The target is an archaeal PqqD family protein, or possibly one domain of it.

Target sequence: MLIPDDKIPVRLPVKWYFDDNIPNIIIIEYEKKFSKIESFLSKLLKSPTSVKRTLDVMNSRLWFLMDGNNNFSDIIDMMESEFKEDIIPSKQRITTSIMNFIELRLVTLLTKSEELCWSIEPFKIPNS

Starting minibinder sequence: PTRKERILQEFFRLLREEKQAHEAKLDAFVANGGHPEDAENRKNMFEQDAAQYFEALQEYLAQQ

Modelled complex:
Amino acid sequence: MLIPDDKIPVRLPVKWYFDDNIPNIIIIEYEKKFSKIESFLSKLLKSPTSVKRTLDVMNSRLWFLMDGNNNFSDIIDMMESEFKEDIIPSKQRITTSIMNFIELRLVTLLTKSEELCWSIEPFKIPNS
Amino acid sequence: PTRKERILQEFFRLLREEKQAHEAKLDAFVANGGHPEDAENRKNMFEQDAAQYFEALQEYLAQQ
């Protein structure tokens, strides 16, 4: 699946924060509802199932850049500048990551930055 | 089997089934030209989820 260059991938208003121990690593906490094991646990525990996901270096940077100010073309350029050969083939791999975030309902695509009407800020800032 | 044992058996049955399906999906992804590092990352994310599910189940069973 291709993402048009002028679309704006943006993180949805979910709980996320920087890891206390590893610089620039992002942790996302969200409710996951789309599998049999999550349904089993949710029914057993009588509460929604949520998970913490610790993103790797590339996906942490990608997540941070999806702030509503960068279209897909901008994101590719910035990721290539930072990761160079490590992210090649860059457009394919960045697309894969964004589509996975969309599948998890953590990211959406905007046509115009003015459509952004929610907070993109981290939920909790760790004390140092 | 006890209630706790039946719950654990069902949990691990579902986990094996979901892991198998997930690995098959990742194999197809790589076979269709997906980058192996991206597949490995998605595998690691599944393992993170699985560990958290088991921890939550263990906390529940300890209260029973």

All structures and outcomes here were predicted by computation, and none was measured in an experiment.

The first round tried N41H, and the thing to know is that it left the predicted interaction with the target about where it was. Asn41, on the binder's second helix, had only grazed the target's Asp56 and Asn59. Histidine lay against both and hydrogen-bonded to them, while the binder's Gln48 picked up contact with target Thr54. New polar contacts may do little more than repay the cost of displacing water. The starting design remained the reference, meaning the best design so far and the base for the next substitution.

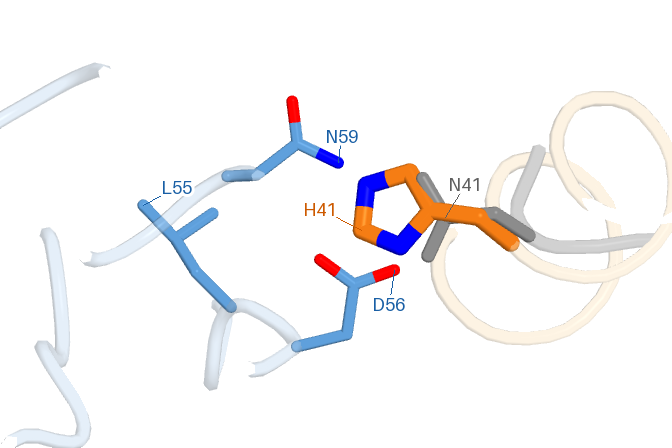
N41H beside target Leu55, Asp56 and Asn59, with the old side chain in gray, the new one in orange and the target's residues in blue. Dashes in these pictures mark polar contacts in a single prediction; a bond that most other predictions lack is treated as absent in the text.

The H35F variant was assessed next, and its predicted binding was weaker than that of the reference. His35, in the loop between the binder's helices, rested against target Arg93. Phenylalanine kept that contact and reached Pro89 too, but the binder's Gln48 lost its hydrogen bond to the backbone of target Thr54. A larger, nonpolar ring in the loop may have shifted how the whole binder sat. His35 was kept.

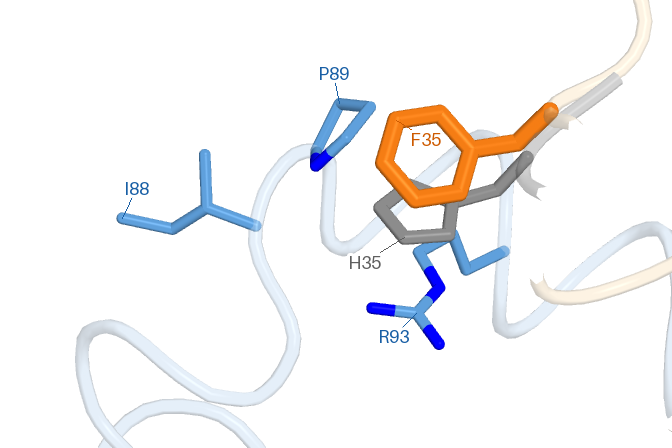
H35F with target Ile88, Pro89 and Arg93.

Applied to the reference, Y60M was predicted to disfavor binding. Tyr60, near the end of the second helix, covered the target's Leu44 and Leu45, and methionine touched the same residues, so the contacts alone did not explain the drop. Possibly a broad, rigid ring shielded these leucines better than a thin, flexible chain could. The tyrosine stayed.

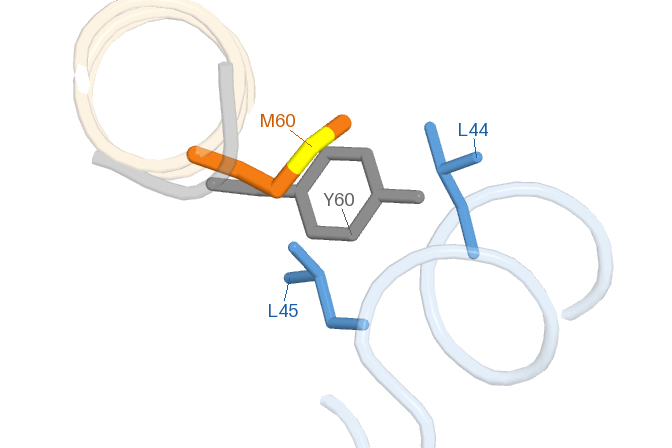
Y60M with target Leu44 and Leu45.

With D38E, the modelled complex seemed much more loosely bound. Asp38, early in the second helix, lay against target Arg93 and formed a salt bridge with it. Glutamate gave that up and leaned on Thr96 instead. The surrounding binder residues suffered too: Phe29 left target Thr96, Gly33 lost its backbone hydrogen bond to Gln92, and His35 came off Arg93. Since the charge was unchanged, the likely problem was reach, with an extra methylene enough to unsettle this end of the interface. Asp38 was retained.

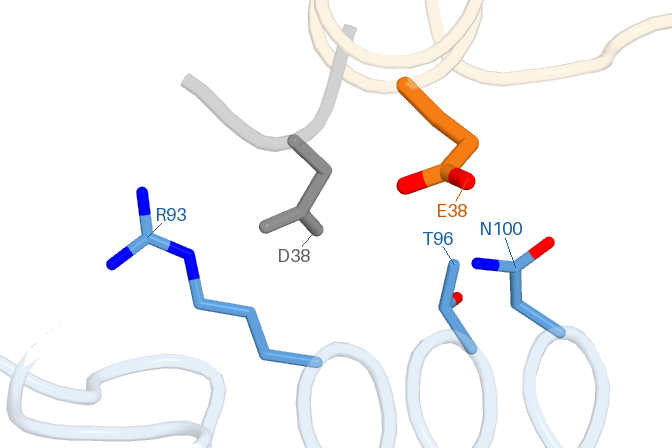
D38E with target Arg93, Thr96 and Asn100.

The point to note about Q52H is that it weakened the predicted interaction. Gln52, on the second helix, sat against Val51 and Lys52 in a strand of the target and hydrogen-bonded to the backbone of that lysine. Histidine still touched both but lost the bond, and the binder's Tyr53 slipped away from target Thr49. The stiff ring probably could not present a polar atom at the angle the backbone required. The reference did not change.

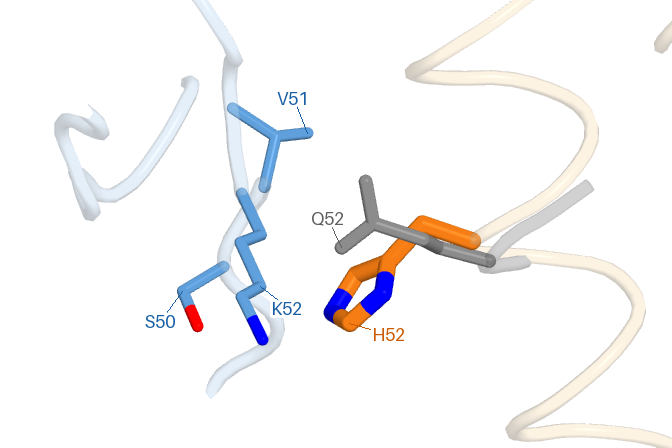
Q52H with target Ser50, Val51 and Lys52.

Next came the R42M variant, whose predicted binding was stronger than that of the reference. Arg42, on the second helix, made only glancing contact with target Asn100, and the same was true of methionine, so no new contact accounted for the gain. One possibility is that removing a positive charge helped near a target surface that already carried Arg53 and Arg93. The design with Met42 became the reference.

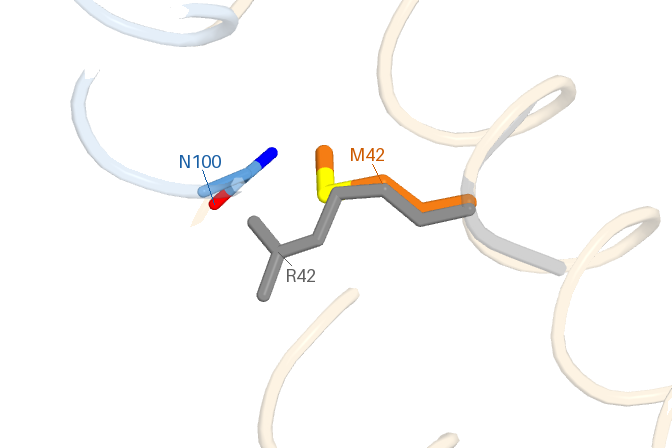
R42M with target Asn100.

On this new reference, G33Q was computed to be roughly neutral for binding. Gly33, in the binder's loop, hydrogen-bonded to target Gln92 through its own backbone, and glutamine did likewise. A main-chain bond can survive a change of side chain as long as the loop holds its shape, which appeared to be the case here. The substitution was not carried forward.

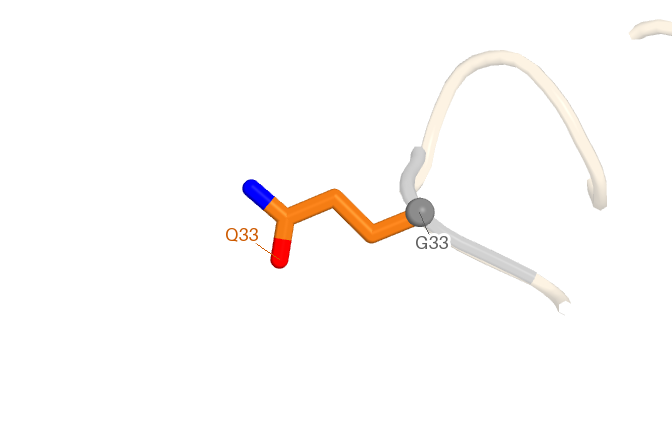
G33Q, with no target residue close enough to be drawn.

With Y53E, the complex seemed more tightly bound in the prediction. Tyr53, on the second helix, had spread across the target's Ile37, Glu38, Leu41, Thr49 and Val51, with a hydrogen bond to Glu38. Glutamate covered less, staying against Ile37 and Leu41, but it formed a salt bridge with target Lys32. On the binder's first helix, Ile7 gained contact with target Phe40, and Glu18 hydrogen-bonded to the backbone of Lys36 and Ile37, a grip that had involved only Lys36 in the starting model.

Glutamate plausibly suited this spot because its methylenes could meet the hydrophobic residues while its tip reached the lysine. Removing the ring may also have let the first helix settle closer. Glu53 joined Met42 in the reference.

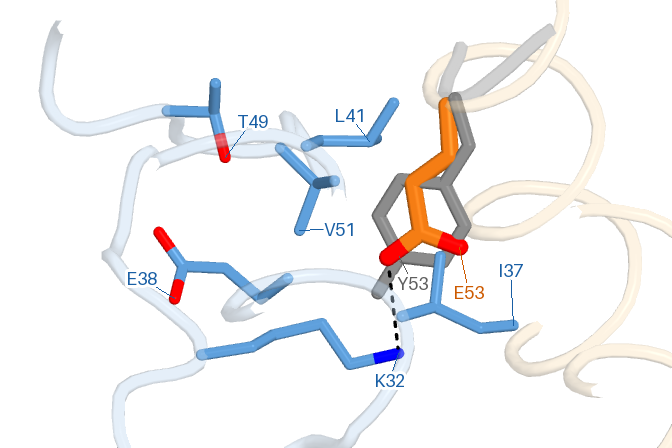
Y53E with target Lys32, Ile37, Glu38, Leu41, Thr49 and Val51.

What mattered about D49F was that it greatly weakened the predicted interaction. Asp49, a helical turn before Glu53, formed salt bridges with target Lys32 and Arg53, hydrogen-bonded to Tyr30 and rested on Val51. Phenylalanine offered only packing, against Ile37, Glu38 and Val51. The binder's Glu53 also lost its bridge to Lys32, and its Gln52 came away from Val51. The aspartate apparently organized a charged network that a nonpolar ring could not replace, and it was kept.

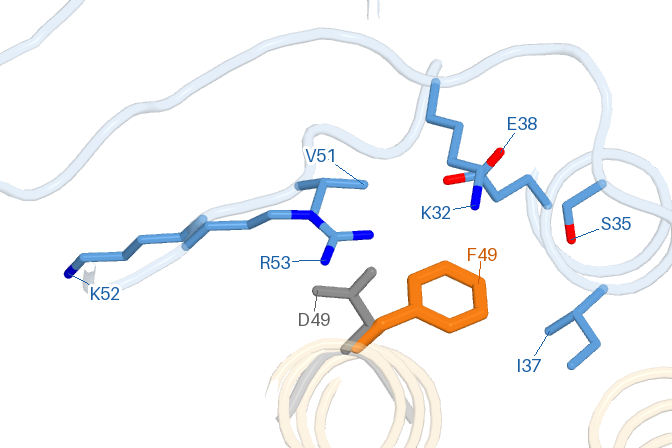
D49F with target Lys32, Ser35, Ile37, Glu38, Val51, Lys52 and Arg53.

For the E37Q variant, predicted binding was on par with that of the reference. Glu37, at the start of the second helix, had a salt bridge to target Arg93, whereas neutral glutamine only brushed the arginine. With the binder's Asp38 already paired to Arg93, another acid may have been largely redundant. Glu37 remained in place.

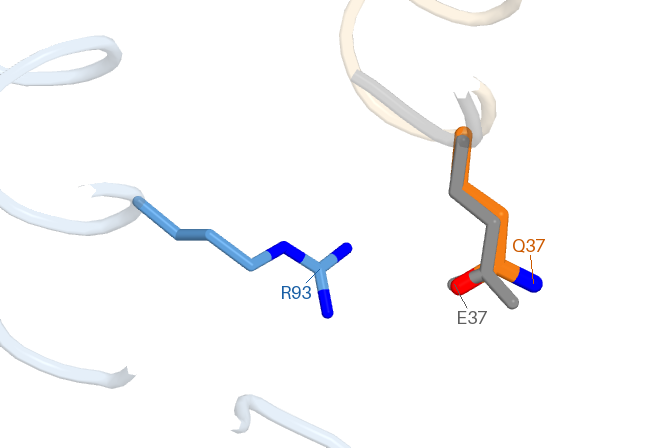
E37Q with target Arg93.

Applied to the reference, E17D was also about neutral for predicted binding. Glu17, on the first helix, formed a salt bridge with target Lys36, and the shorter aspartate made no lasting contact with the target. Ion pairs between long, flexible side chains are often worth little when water can solvate both partners, which may have been so here. The reference stood.

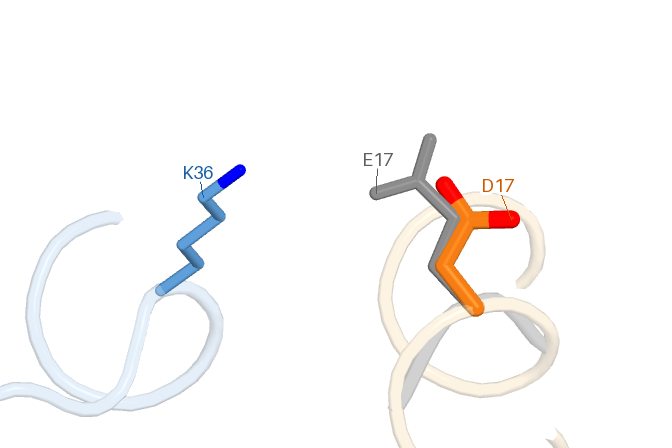
E17D with target Lys36.

With Q52S, the modelled complex seemed more tightly bound. Serine gave up the glutamine's packing against target Lys52 but kept both the contact with Val51 and the hydrogen bond to the Lys52 backbone. Nearby, the binder's Gln48 settled onto target Thr54 and its Glu53 onto Val51. Taken with the histidine result, this suggested that the position needed the backbone bond more than bulk, and that a small side chain supplying it let the helix approach the strand more closely. Ser52 was carried forward alongside Met42 and Glu53.

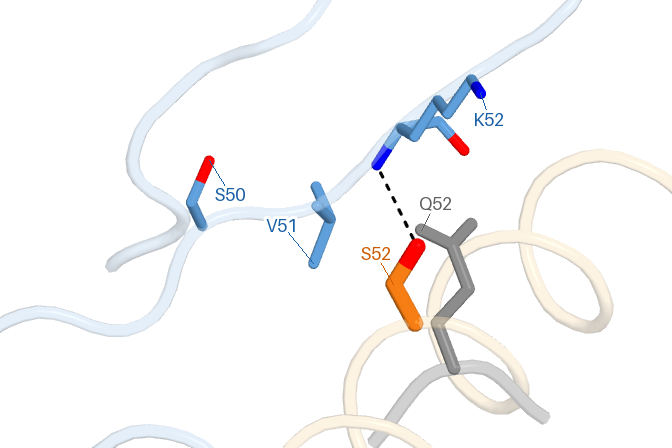
Q52S with target Ser50, Val51 and Lys52.

The main thing about D49Y was that it sharply weakened the predicted interaction. Tyrosine lay against target Glu38 and Val51 and hydrogen-bonded to Ser35, as did the binder's Glu18, but the aspartate's salt bridges to Lys32 and Arg53 were gone. The binder's Ser52 lost its hold on Val51 and the Lys52 backbone, and Gln48 left Thr54. As with phenylalanine, lost charge and added bulk came together, so either could have been responsible, and the hydroxyl did not make up for them. Asp49 stayed.

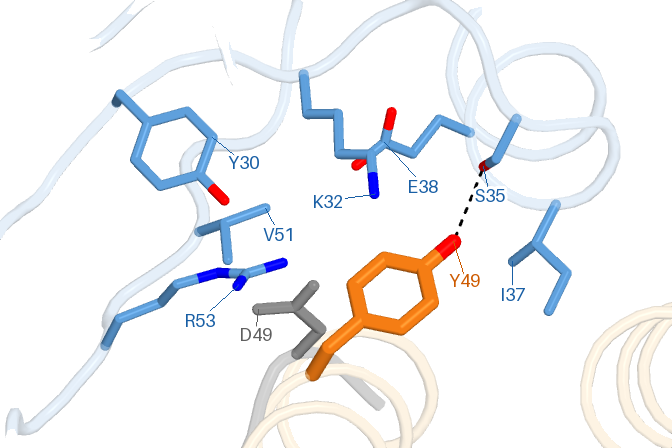
D49Y with target Tyr30, Lys32, Ser35, Ile37, Glu38, Val51 and Arg53.

When the I7S variant was assessed, its predicted binding was comparable to that of the reference. Ile7, early in the first helix, sat against the target's Phe40 and Leu44, which serine scarcely reached. Losing hydrophobic contact usually costs something, but these residues were also covered by the binder's Glu10, Leu14 and Tyr60, which may have cushioned the loss. The substitution was not adopted.

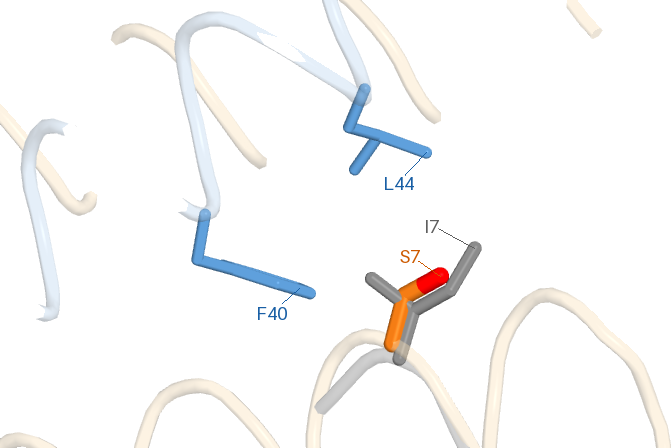
I7S with target Phe40 and Leu44.

Introduced into the reference, R3N made little difference to predicted binding. Arg3, near the binder's N-terminus, only skimmed target Leu44, and asparagine had no consistent contact at all. There was probably little to lose this far out on the rim, and the reference kept its arginine.

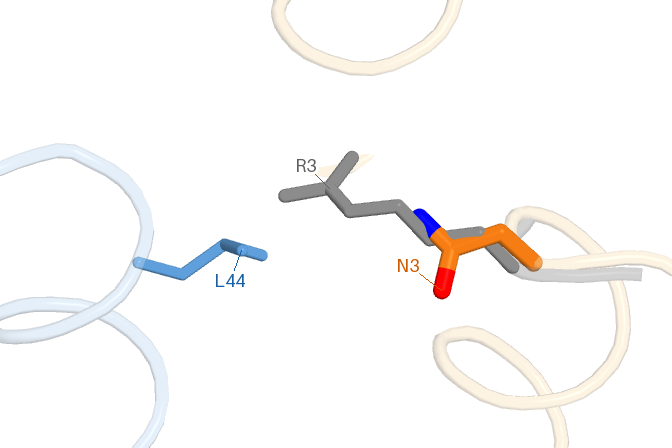
R3N with target Leu44.

With H35W, the complex was predicted to be far more loosely bound. Histidine had rested against target Arg93, but the tryptophan variant could not be placed on the target with confidence, so its contacts could not be interpreted. Together with the smaller setback from phenylalanine, this hinted that the loop position tolerated larger, more hydrophobic rings poorly. His35 was retained.

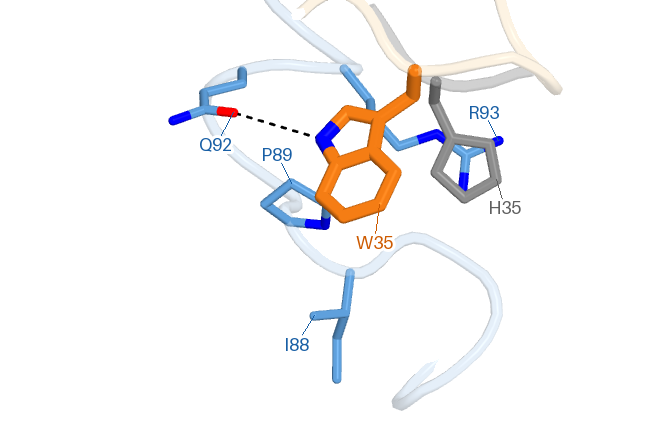
H35W with target Ile88, Pro89, Gln92 and Arg93.

The best design overall carried R42M, Q52S and Y53E. It was predicted to bind far better than the starting design, and its interface was modelled with confidence.

Final minibinder sequence: PTRKERILQEFFRLLREEKQAHEAKLDAFVANGGHPEDAENMKNMFEQDAASEFEALQEYLAQQ

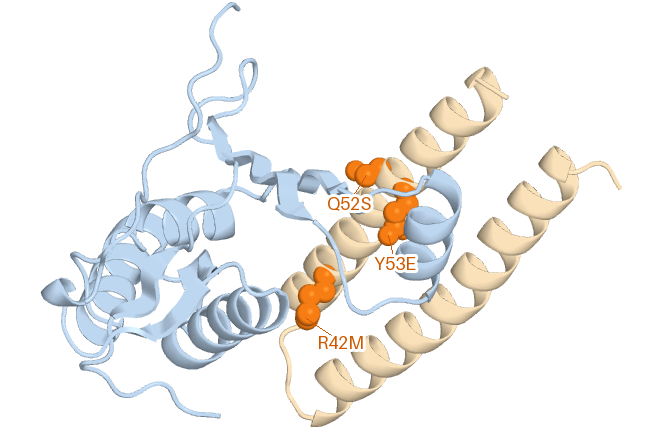
The whole final complex, with the target in pale blue, the binder in pale orange and the side chains that differ from the start as orange spheres.

The predictions favored a binder that met this target's basic residues with precisely placed acids. That meant Asp49 between target Lys32 and Arg53, Glu53 reaching Lys32 while lying on Ile37, Leu41 and Val51, and the short Asp38 against Arg93. They also favored a small hydrogen-bonding residue at binder position 52, facing the backbone of target Lys52, histidine at 35, and methionine over arginine at 42, though the reason for that last preference was unclear.

On the target's hydrophobic helix, the models preferred the ring of Tyr60 to methionine over Leu44 and Leu45. The binder's Phe11, Leu14, Leu15 and Leu57 covered Ile37, Phe40 and Leu41 between them, but were never varied, so their importance could only be inferred. Binder positions 3, 7, 17, 33, 37 and 41 each tolerated the substitution tried there. What the predictions argued against was an aromatic residue at 49, a larger ring at 35, a longer acid at 38, or a side chain at 52 that gave up the hydrogen bond to the target's backbone.